# Designing a minibinder against a C2H2-type zinc finger protein

This site on a C2H2-type zinc finger protein mixes greasy side chains with charged groups and exposed backbone. A binder has to cover the greasy parts without stranding polar groups that would otherwise bond to water.

The target sequence: MITVNCRDILPIKSTLAVYTSDQVGAVPALKSREFMLAPIEDEEINAANVITAIKMFLASLGCERHFAVIQKNDVISVVALDGYKIDVPPQGVTDQFFSCVHCGYVTQFETMYKNHMKIHYL

The starting minibinder, 63 residues with two helices: SRREEIIENFEEIKKKYMKILIKIVEENEIDYEDARESFRLLFDRLTNKLIEELEELEEEEEN

Co-folded model of the target and the binder:
């Protein structure tokens, strides 16, 4: 089981949990400032694959260079550099969530929306 | 049928993943709010996969 410490990335904790768990084939379990990835089979989760997924997600948000992804044992920490803070657009700025016309999936992150839409164009 | 196979596979996967999440929630004493959100995220992920598979089947049947 791998724990992902999200104290510096709380606004994206849940969406990162969905993304990483899907990428590595795990079950996500949320806590207030972290999430856990549980293996589905008897196989251990490869921490390198989790790190790669985290970096890909941060790159999709345009902020990968602002974070260090550090592994200590079974804990992966996403640490902000130079006090960087992820800003989530206020709801009033967008007035809208991104909504999938095909199935009603709703997210306030364009990146998650674009990834979800790929499911419908397969 | 292919449709029945897809649905049966989904139900089997759903049972397996739900059992794992229930166990983790209990073992780690995850509070109700976080547990509820964890189940919601998992269910949404699995439902999206099911919908994708059924849409692929429909495309095949249109040929």
């Amino acid at each position: 089981m791998i724990t992902v410490n999200c104290r510096d990335i709380l606004p994206i904790k849940s969406t990162l949990a969905v993304y990483t768990s899907d990428q590595v084939g795990a079950v996500p379990a949320l806590k207030s400032r972290e999430f856990m990835l549980a293996p589905i089979e008897d196989e251990e989760i490869n921490a390198a694959n989790v790190i790669t997924a985290i970096k890909m997600f941060l790159a999709s948000l345009g902020c990968e260079r602002h974070f260090a992804v550090i592994q200590k044992n079974d804990v992966i920490s996403v640490v902000a550099l130079d006090g960087y803070k992820i800003d989530v657009p206020p709801q009033g700025v967008t007035d809208q969530f991104f909504s999938c016309v095909h199935c009603g999936y709703v997210t306030q992150f364009e990146t998650m929306y674009k990834n979800h839409m790929k499911i419908h164009y397969l | 049928s292919r449709r029945e196979e897809i649905i049966e596979n989904f139900e089997e996967i759903k049972k397996k993943y739900m059992k794992i999440l229930i166990k983790i929630v209990e073992e780690n004493e995850i509070d109700y709010e976080d547990a509820r959100e964890s189940f919601r995220l998992l269910f949404d992920r699995l439902t999206n996969k099911l919908i994708e598979e059924l849409e692929e089947l429909e495309e095949e049947e249109e040929n």

All structures and outcomes here come from computer prediction rather than experiment. Each design alters the current lead, the best binder so far, beginning with the sequence above. Residues belong to the binder unless marked as the target's.

1. What does S38R/E59P do? S38, on helix 2, hydrogen-bonds to the backbone of target L30, while E59 has no lasting contact. Result: computed binding goes down sharply. The binder can no longer be placed reliably. Arginine may be too large for serine's spot, and proline may disrupt the helix.

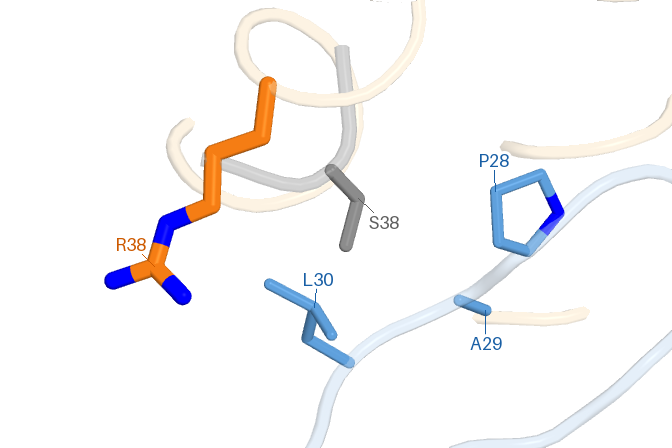
S38R overlaid on the starting pose near target P28, A29 and L30, with the old side chain gray, the new one orange and target residues blue. Dashes in these pictures mark polar contacts in a single prediction; the discussion ignores those that don't recur across predictions.

2. How does N48R/E59L fare? Both sit on helix 2, where N48 grazes target C103 and Y105 and E59 is free. Result: the score is about level, and the starting design stays. Neither new side chain finds a steady partner, suggesting that little is at stake in this pose.

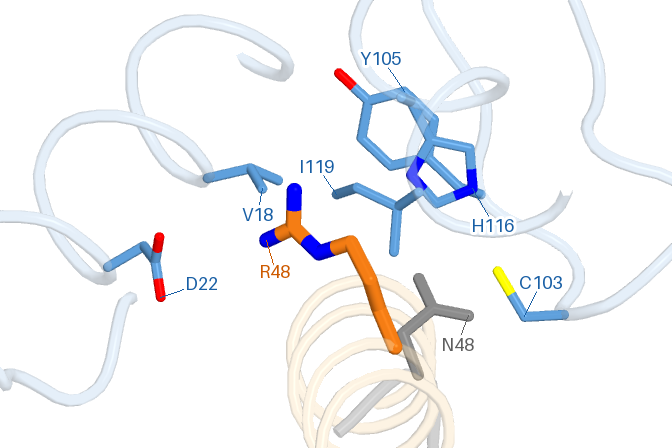
N48R with target residues including C103 and Y105.

3. What about D44M/E52A? Neither of these helix 2 acids has a steady hold on the target. Result: computed binding goes up, making this the current lead. The binder shifts, M44 brushes target D95, and R45 gains contact with target V18, while A52 stays free. A greasy side chain or the loss of negative charge may favor the new pose.

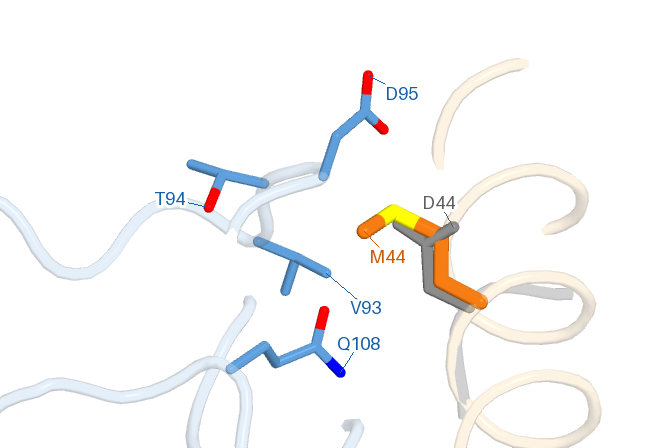
D44M beside target V93, T94, D95 and Q108.

4. What happens with S38Q/E55I? S38 bonds to the backbone of target L30, and E55, farther along helix 2, has no regular partner. Result: this design is far inferior by the score. No dependable pose emerges. Glutamine can form hydrogen bonds too, so its length may be the trouble, though E55I could contribute.

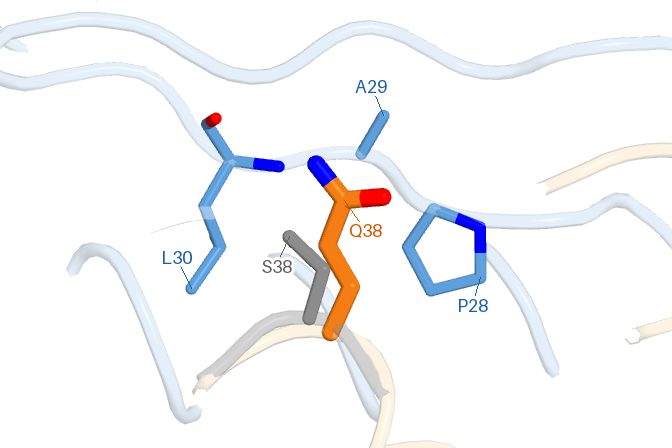
S38Q overlaid on the current lead's pose near target P28, A29 and L30.

5. Does L21I/E59A make a difference? L21, on helix 1, rests against target V27 and A29, while E59 lies outside the interface. Result: computed binding falls steeply. I21 keeps target V27 but loses A29, although I30 picks up target M36. Isoleucine branches closer to the backbone than leucine and probably fits this strand less well.

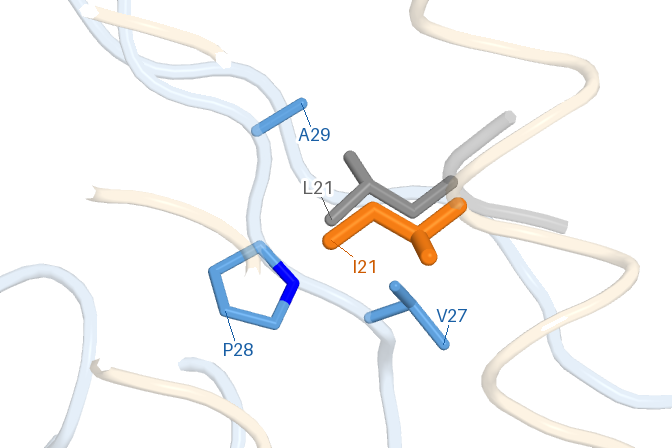
L21I beside target V27, P28 and A29.

6. What comes of I51V/E55S? Neither helix 2 residue touches the target consistently in the current lead. Result: computed binding is essentially unchanged, and the changes are not kept. The smaller replacements make no steady contact either, which likely explains it.

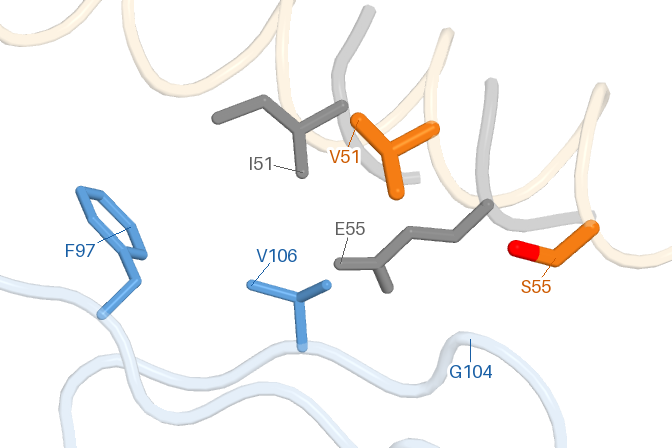
I51V/E55S with target F97, G104 and V106.

7. How about S38N/R45L? S38 bonds to the backbone of target L30. R45, also on helix 2, lies against target V18, S21 and D22 and hydrogen-bonds to S21 and the A26 backbone. Result: by the score, it is far inferior. In a shifted pose, N38 keeps the backbone bond and presses on target A29 and L30, D34 loses target L30, and L45 touches only target P28. Lost hydrogen bonds at 45, extra bulk at 38, or both may be responsible.

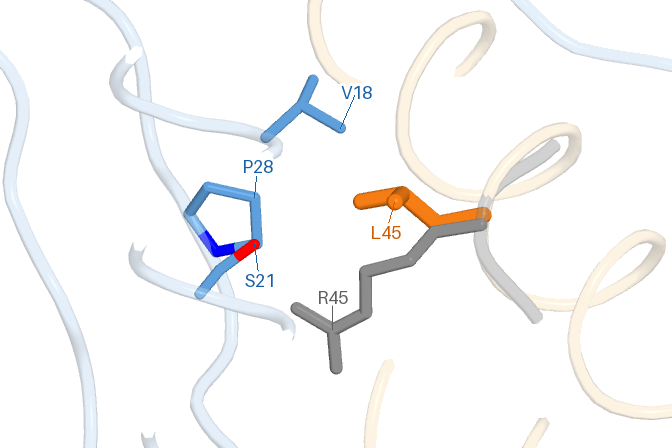
R45L near target V18, S21 and P28.

8. What does L21F/E55Q bring? L21 spans target V27 and A29, and E55 has no steady partner. Result: a large drop in computed binding. F21 reaches only target V27, and D34 loses its bond to the backbone of target S32, though I30 gains target M36. Phenylalanine is amply hydrophobic, so shape seems to matter here.

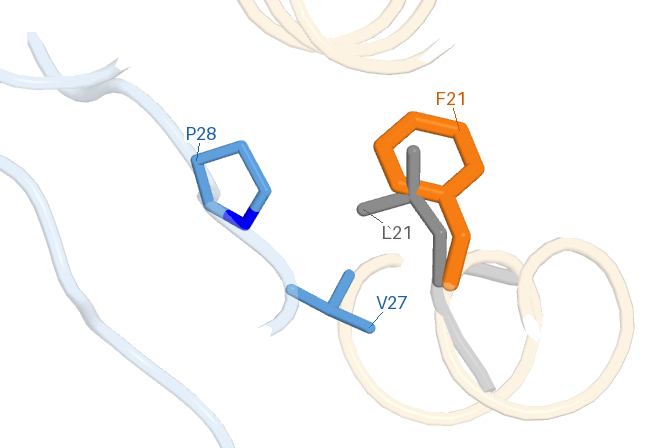
L21F beside target V27 and P28.

9. Where does Y17Q/I24T land? On helix 1, Y17 covers target V27 and I40, and I24 touches target A38. Result: it is superior by the score and becomes the current lead. Q17 keeps both of tyrosine's partners, while T24 sits lightly against target M1, A29, M36 and A38. These contacts do not explain the gain, and neither change can be credited alone.

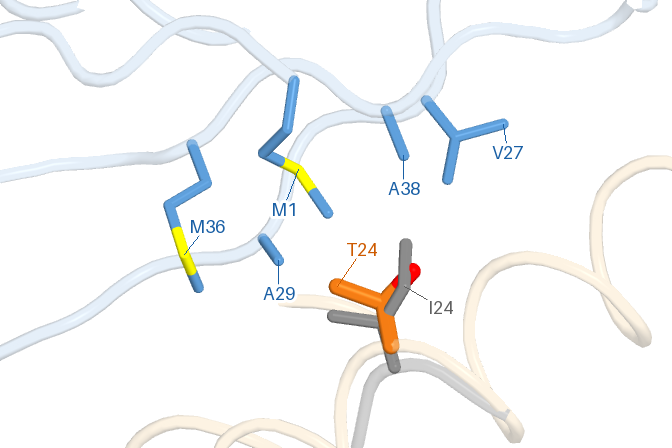
I24T among target M1, V27, A29, M36 and A38.

10. What follows from T24E/A52F? T24 skims target M1, A29, M36 and A38, and A52 has no lasting contact. Result: computed binding plunges. The prediction settles on no trustworthy pose. A charge beside that nonpolar patch could be costly, though the bulky F52 may share the blame.

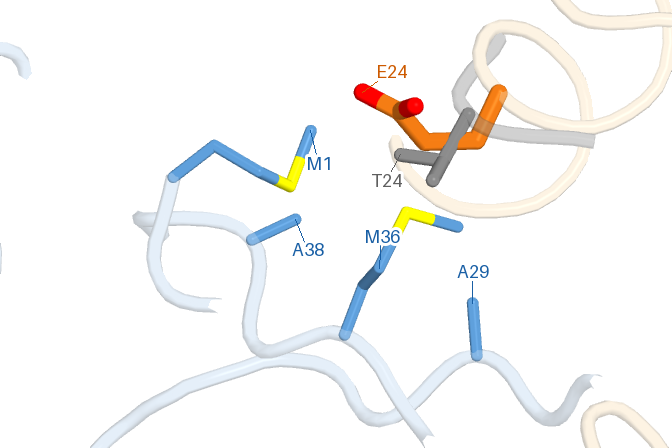
T24E overlaid on the current lead's pose near target M1, A29, M36 and A38.

11. How does I20E/N48Q compare? I20, on helix 1, nestles against target V27 and I40, and N48 now meets target Q108. Result: the score puts it far below the current lead. E20 only grazes its neighbors, K16 loses target I40, and I30 loses target K31. Q48 gains a bond to the backbone of target F97, but putting an acid in a hydrophobic contact probably outweighs it.

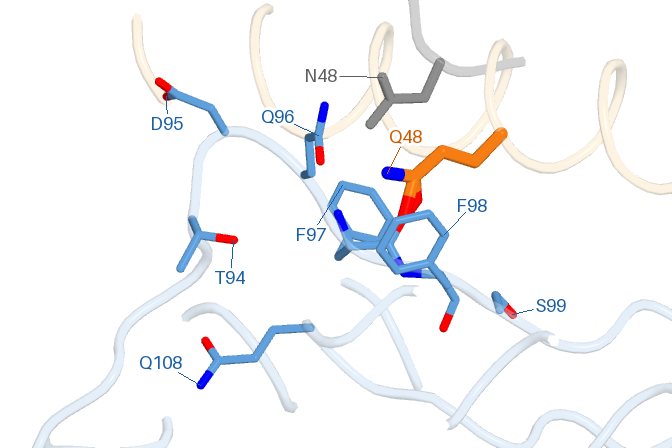
N48Q with target residues including F97 and Q108.

12. What is the effect of L41V/N48L? L41, on helix 2, contacts target S14, V18, L30 and V93, while N48 touches target Q108. Result: computed binding goes down. V41 trades target S14 and V93 for A17 and P28, and E37 slips off target L30. Since L48 adds contact with target F97, V106 and T107, the shorter valine seems the likelier cause.

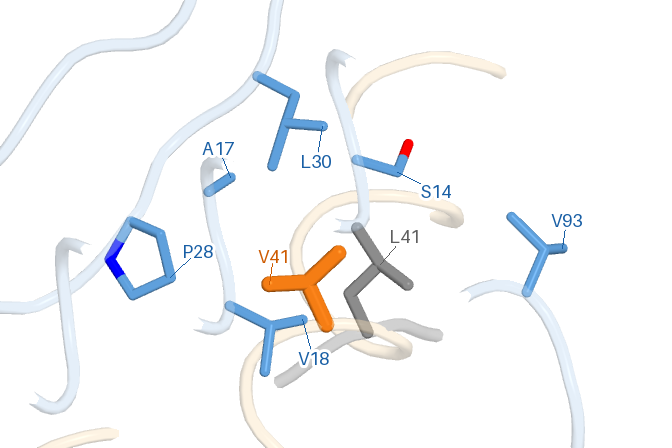
L41V among target S14, A17, V18, P28, L30 and V93.

13. And Q17Y/M44N? Q17 touches target V27 and I40, and M44 now lies along the target loop at V93, T94 and D95. Result: the design is inferior by the score. The restored tyrosine keeps the same partners, but N44 lets go of the loop. That points to methionine's packing as useful, without ruling out an effect at 17.

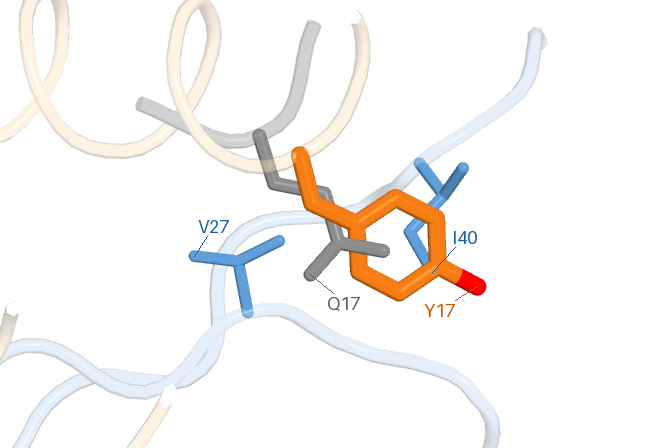
Q17Y beside target V27 and I40.

14. What happens with N48M/K49H? N48 touches target Q108, and its neighbor K49 forms a salt bridge with target D22. Result: computed binding holds steady, and the current lead stays. M48 lies against target F97, V106 and T107, while H49 hydrogen-bonds to target D22. The new interactions may roughly replace the old.

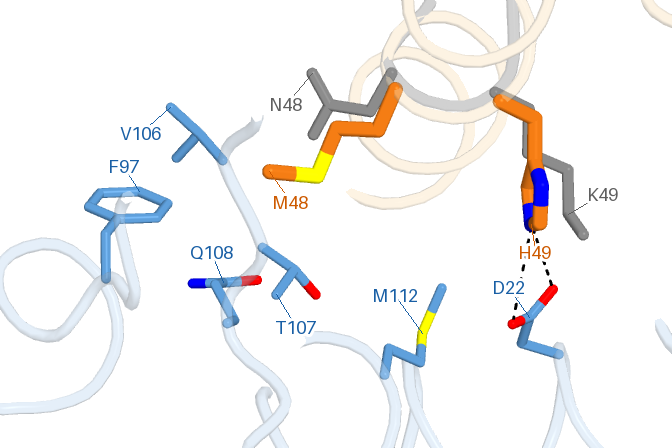
N48M/K49H with target residues including D22, F97, V106 and T107.

15. How does D34L/R45H turn out? D34, on helix 2, touches target L30 and K31 and bonds to the S32 backbone. R45 contacts target V18 and D22 and bonds to S21 and A26. Result: about even by the score, so neither is adopted. L34 rests on target L30, K31 and S32 without the bond. H45 keeps target V18 and hydrogen-bonds to D22, perhaps compensating for arginine's lost bonds.

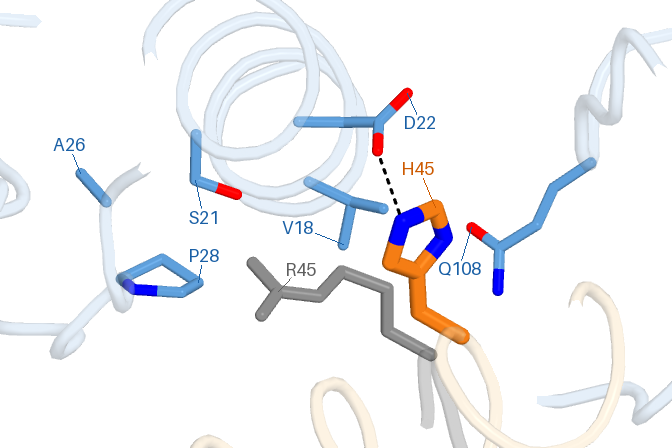
R45H with target residues including V18, S21, D22 and A26.

16. What does R45N/N48F do? R45 reaches target V18, S21, D22 and A26, and N48 meets target Q108. Result: computed binding hardly moves, leaving the current lead in place. N45 retains target V18 and bonds to D22 and Q108, while F48 spreads over target F97, V106, T107 and Q108. The extra packing either adds little or offsets a loss at 45.

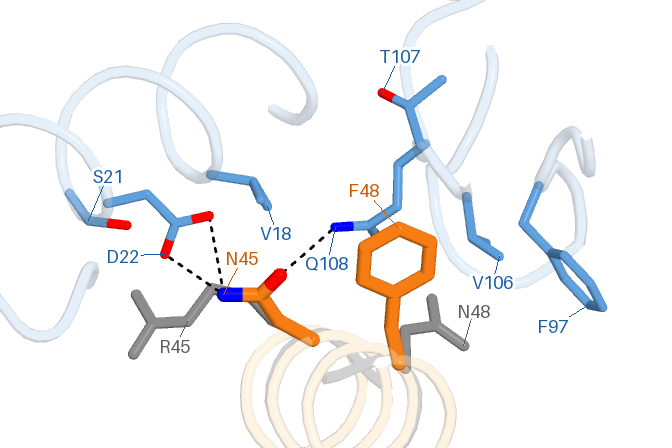
R45N/N48F with target residues including V18, D22, F97 and Q108.

17. What about K14I/R45Y? K14, on helix 1, has no steady contact, while R45 bonds to target S21 and A26. Result: the score is much the same, and the changes are set aside. I14 remains free. Y45 leans on target V18, D22 and Q108 and bonds to D22, suggesting that this position can manage without a positive charge.

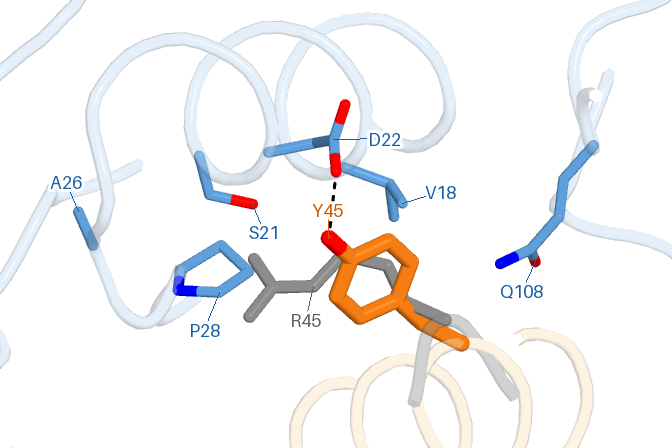
R45Y with target residues including V18, D22 and Q108.

18. What comes of L21H/N48S? L21 covers target V27 and A29, and N48 touches target Q108. Result: computed binding goes down a long way. The pose moves, H21 retains only target V27, and S48 has no steady partner. Like isoleucine and phenylalanine, histidine at 21 misses target A29, a plausible common cause.

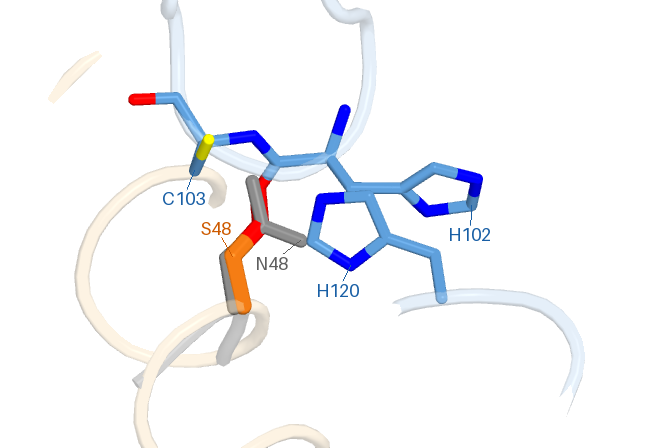
N48S with target H102, C103 and H120.

The best binder overall is design 9, which carries Y17Q/I24T/D44M/E52A and is far superior to the start by the score.

Its sequence: SRREEIIENFEEIKKKQMKILIKTVEENEIDYEDARESFRLLFMRLTNKLIAELEELEEEEEN

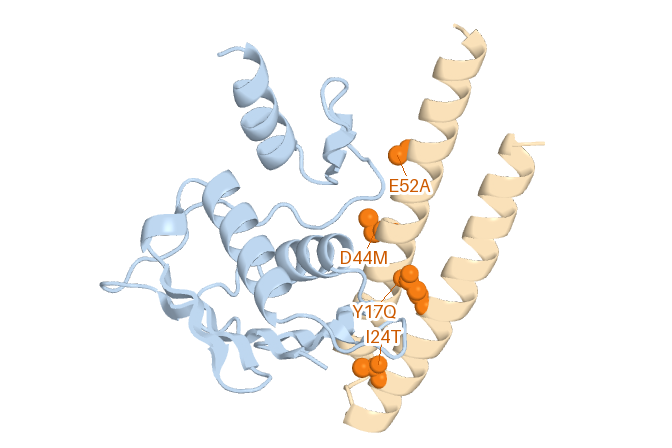
The final complex, with the target pale blue, the binder pale orange and the Y17Q/I24T/D44M/E52A side chains as orange spheres.

## What this target wants from a binder

Because the changes come in pairs, preferences at single positions are inferences. On helix 1, the predictions favor aliphatic side chains against the target's V27, A29 and I40: isoleucine at 20 and specifically leucine at 21. Beside them, Q17 and T24 are favored as a pair, and K16 forms a salt bridge with target E41.

On helix 2, they favor a small serine at 38 bonding to the backbone of target L30, leucine at 41 reaching target V18, L30 and V93, and methionine at 44 along the target's V93 to D95 loop. Position 45 accepts arginine, histidine, asparagine or tyrosine, each touching target V18 and hydrogen-bonding nearby. Lysine or histidine at 49 can partner target D22, and position 48 tolerates several side chains without clear gain.

The predictions argue against enlarging 38, reshaping 21, shortening 41, placing acids at 20 or 24, and leaving 45 unable to form side-chain hydrogen bonds.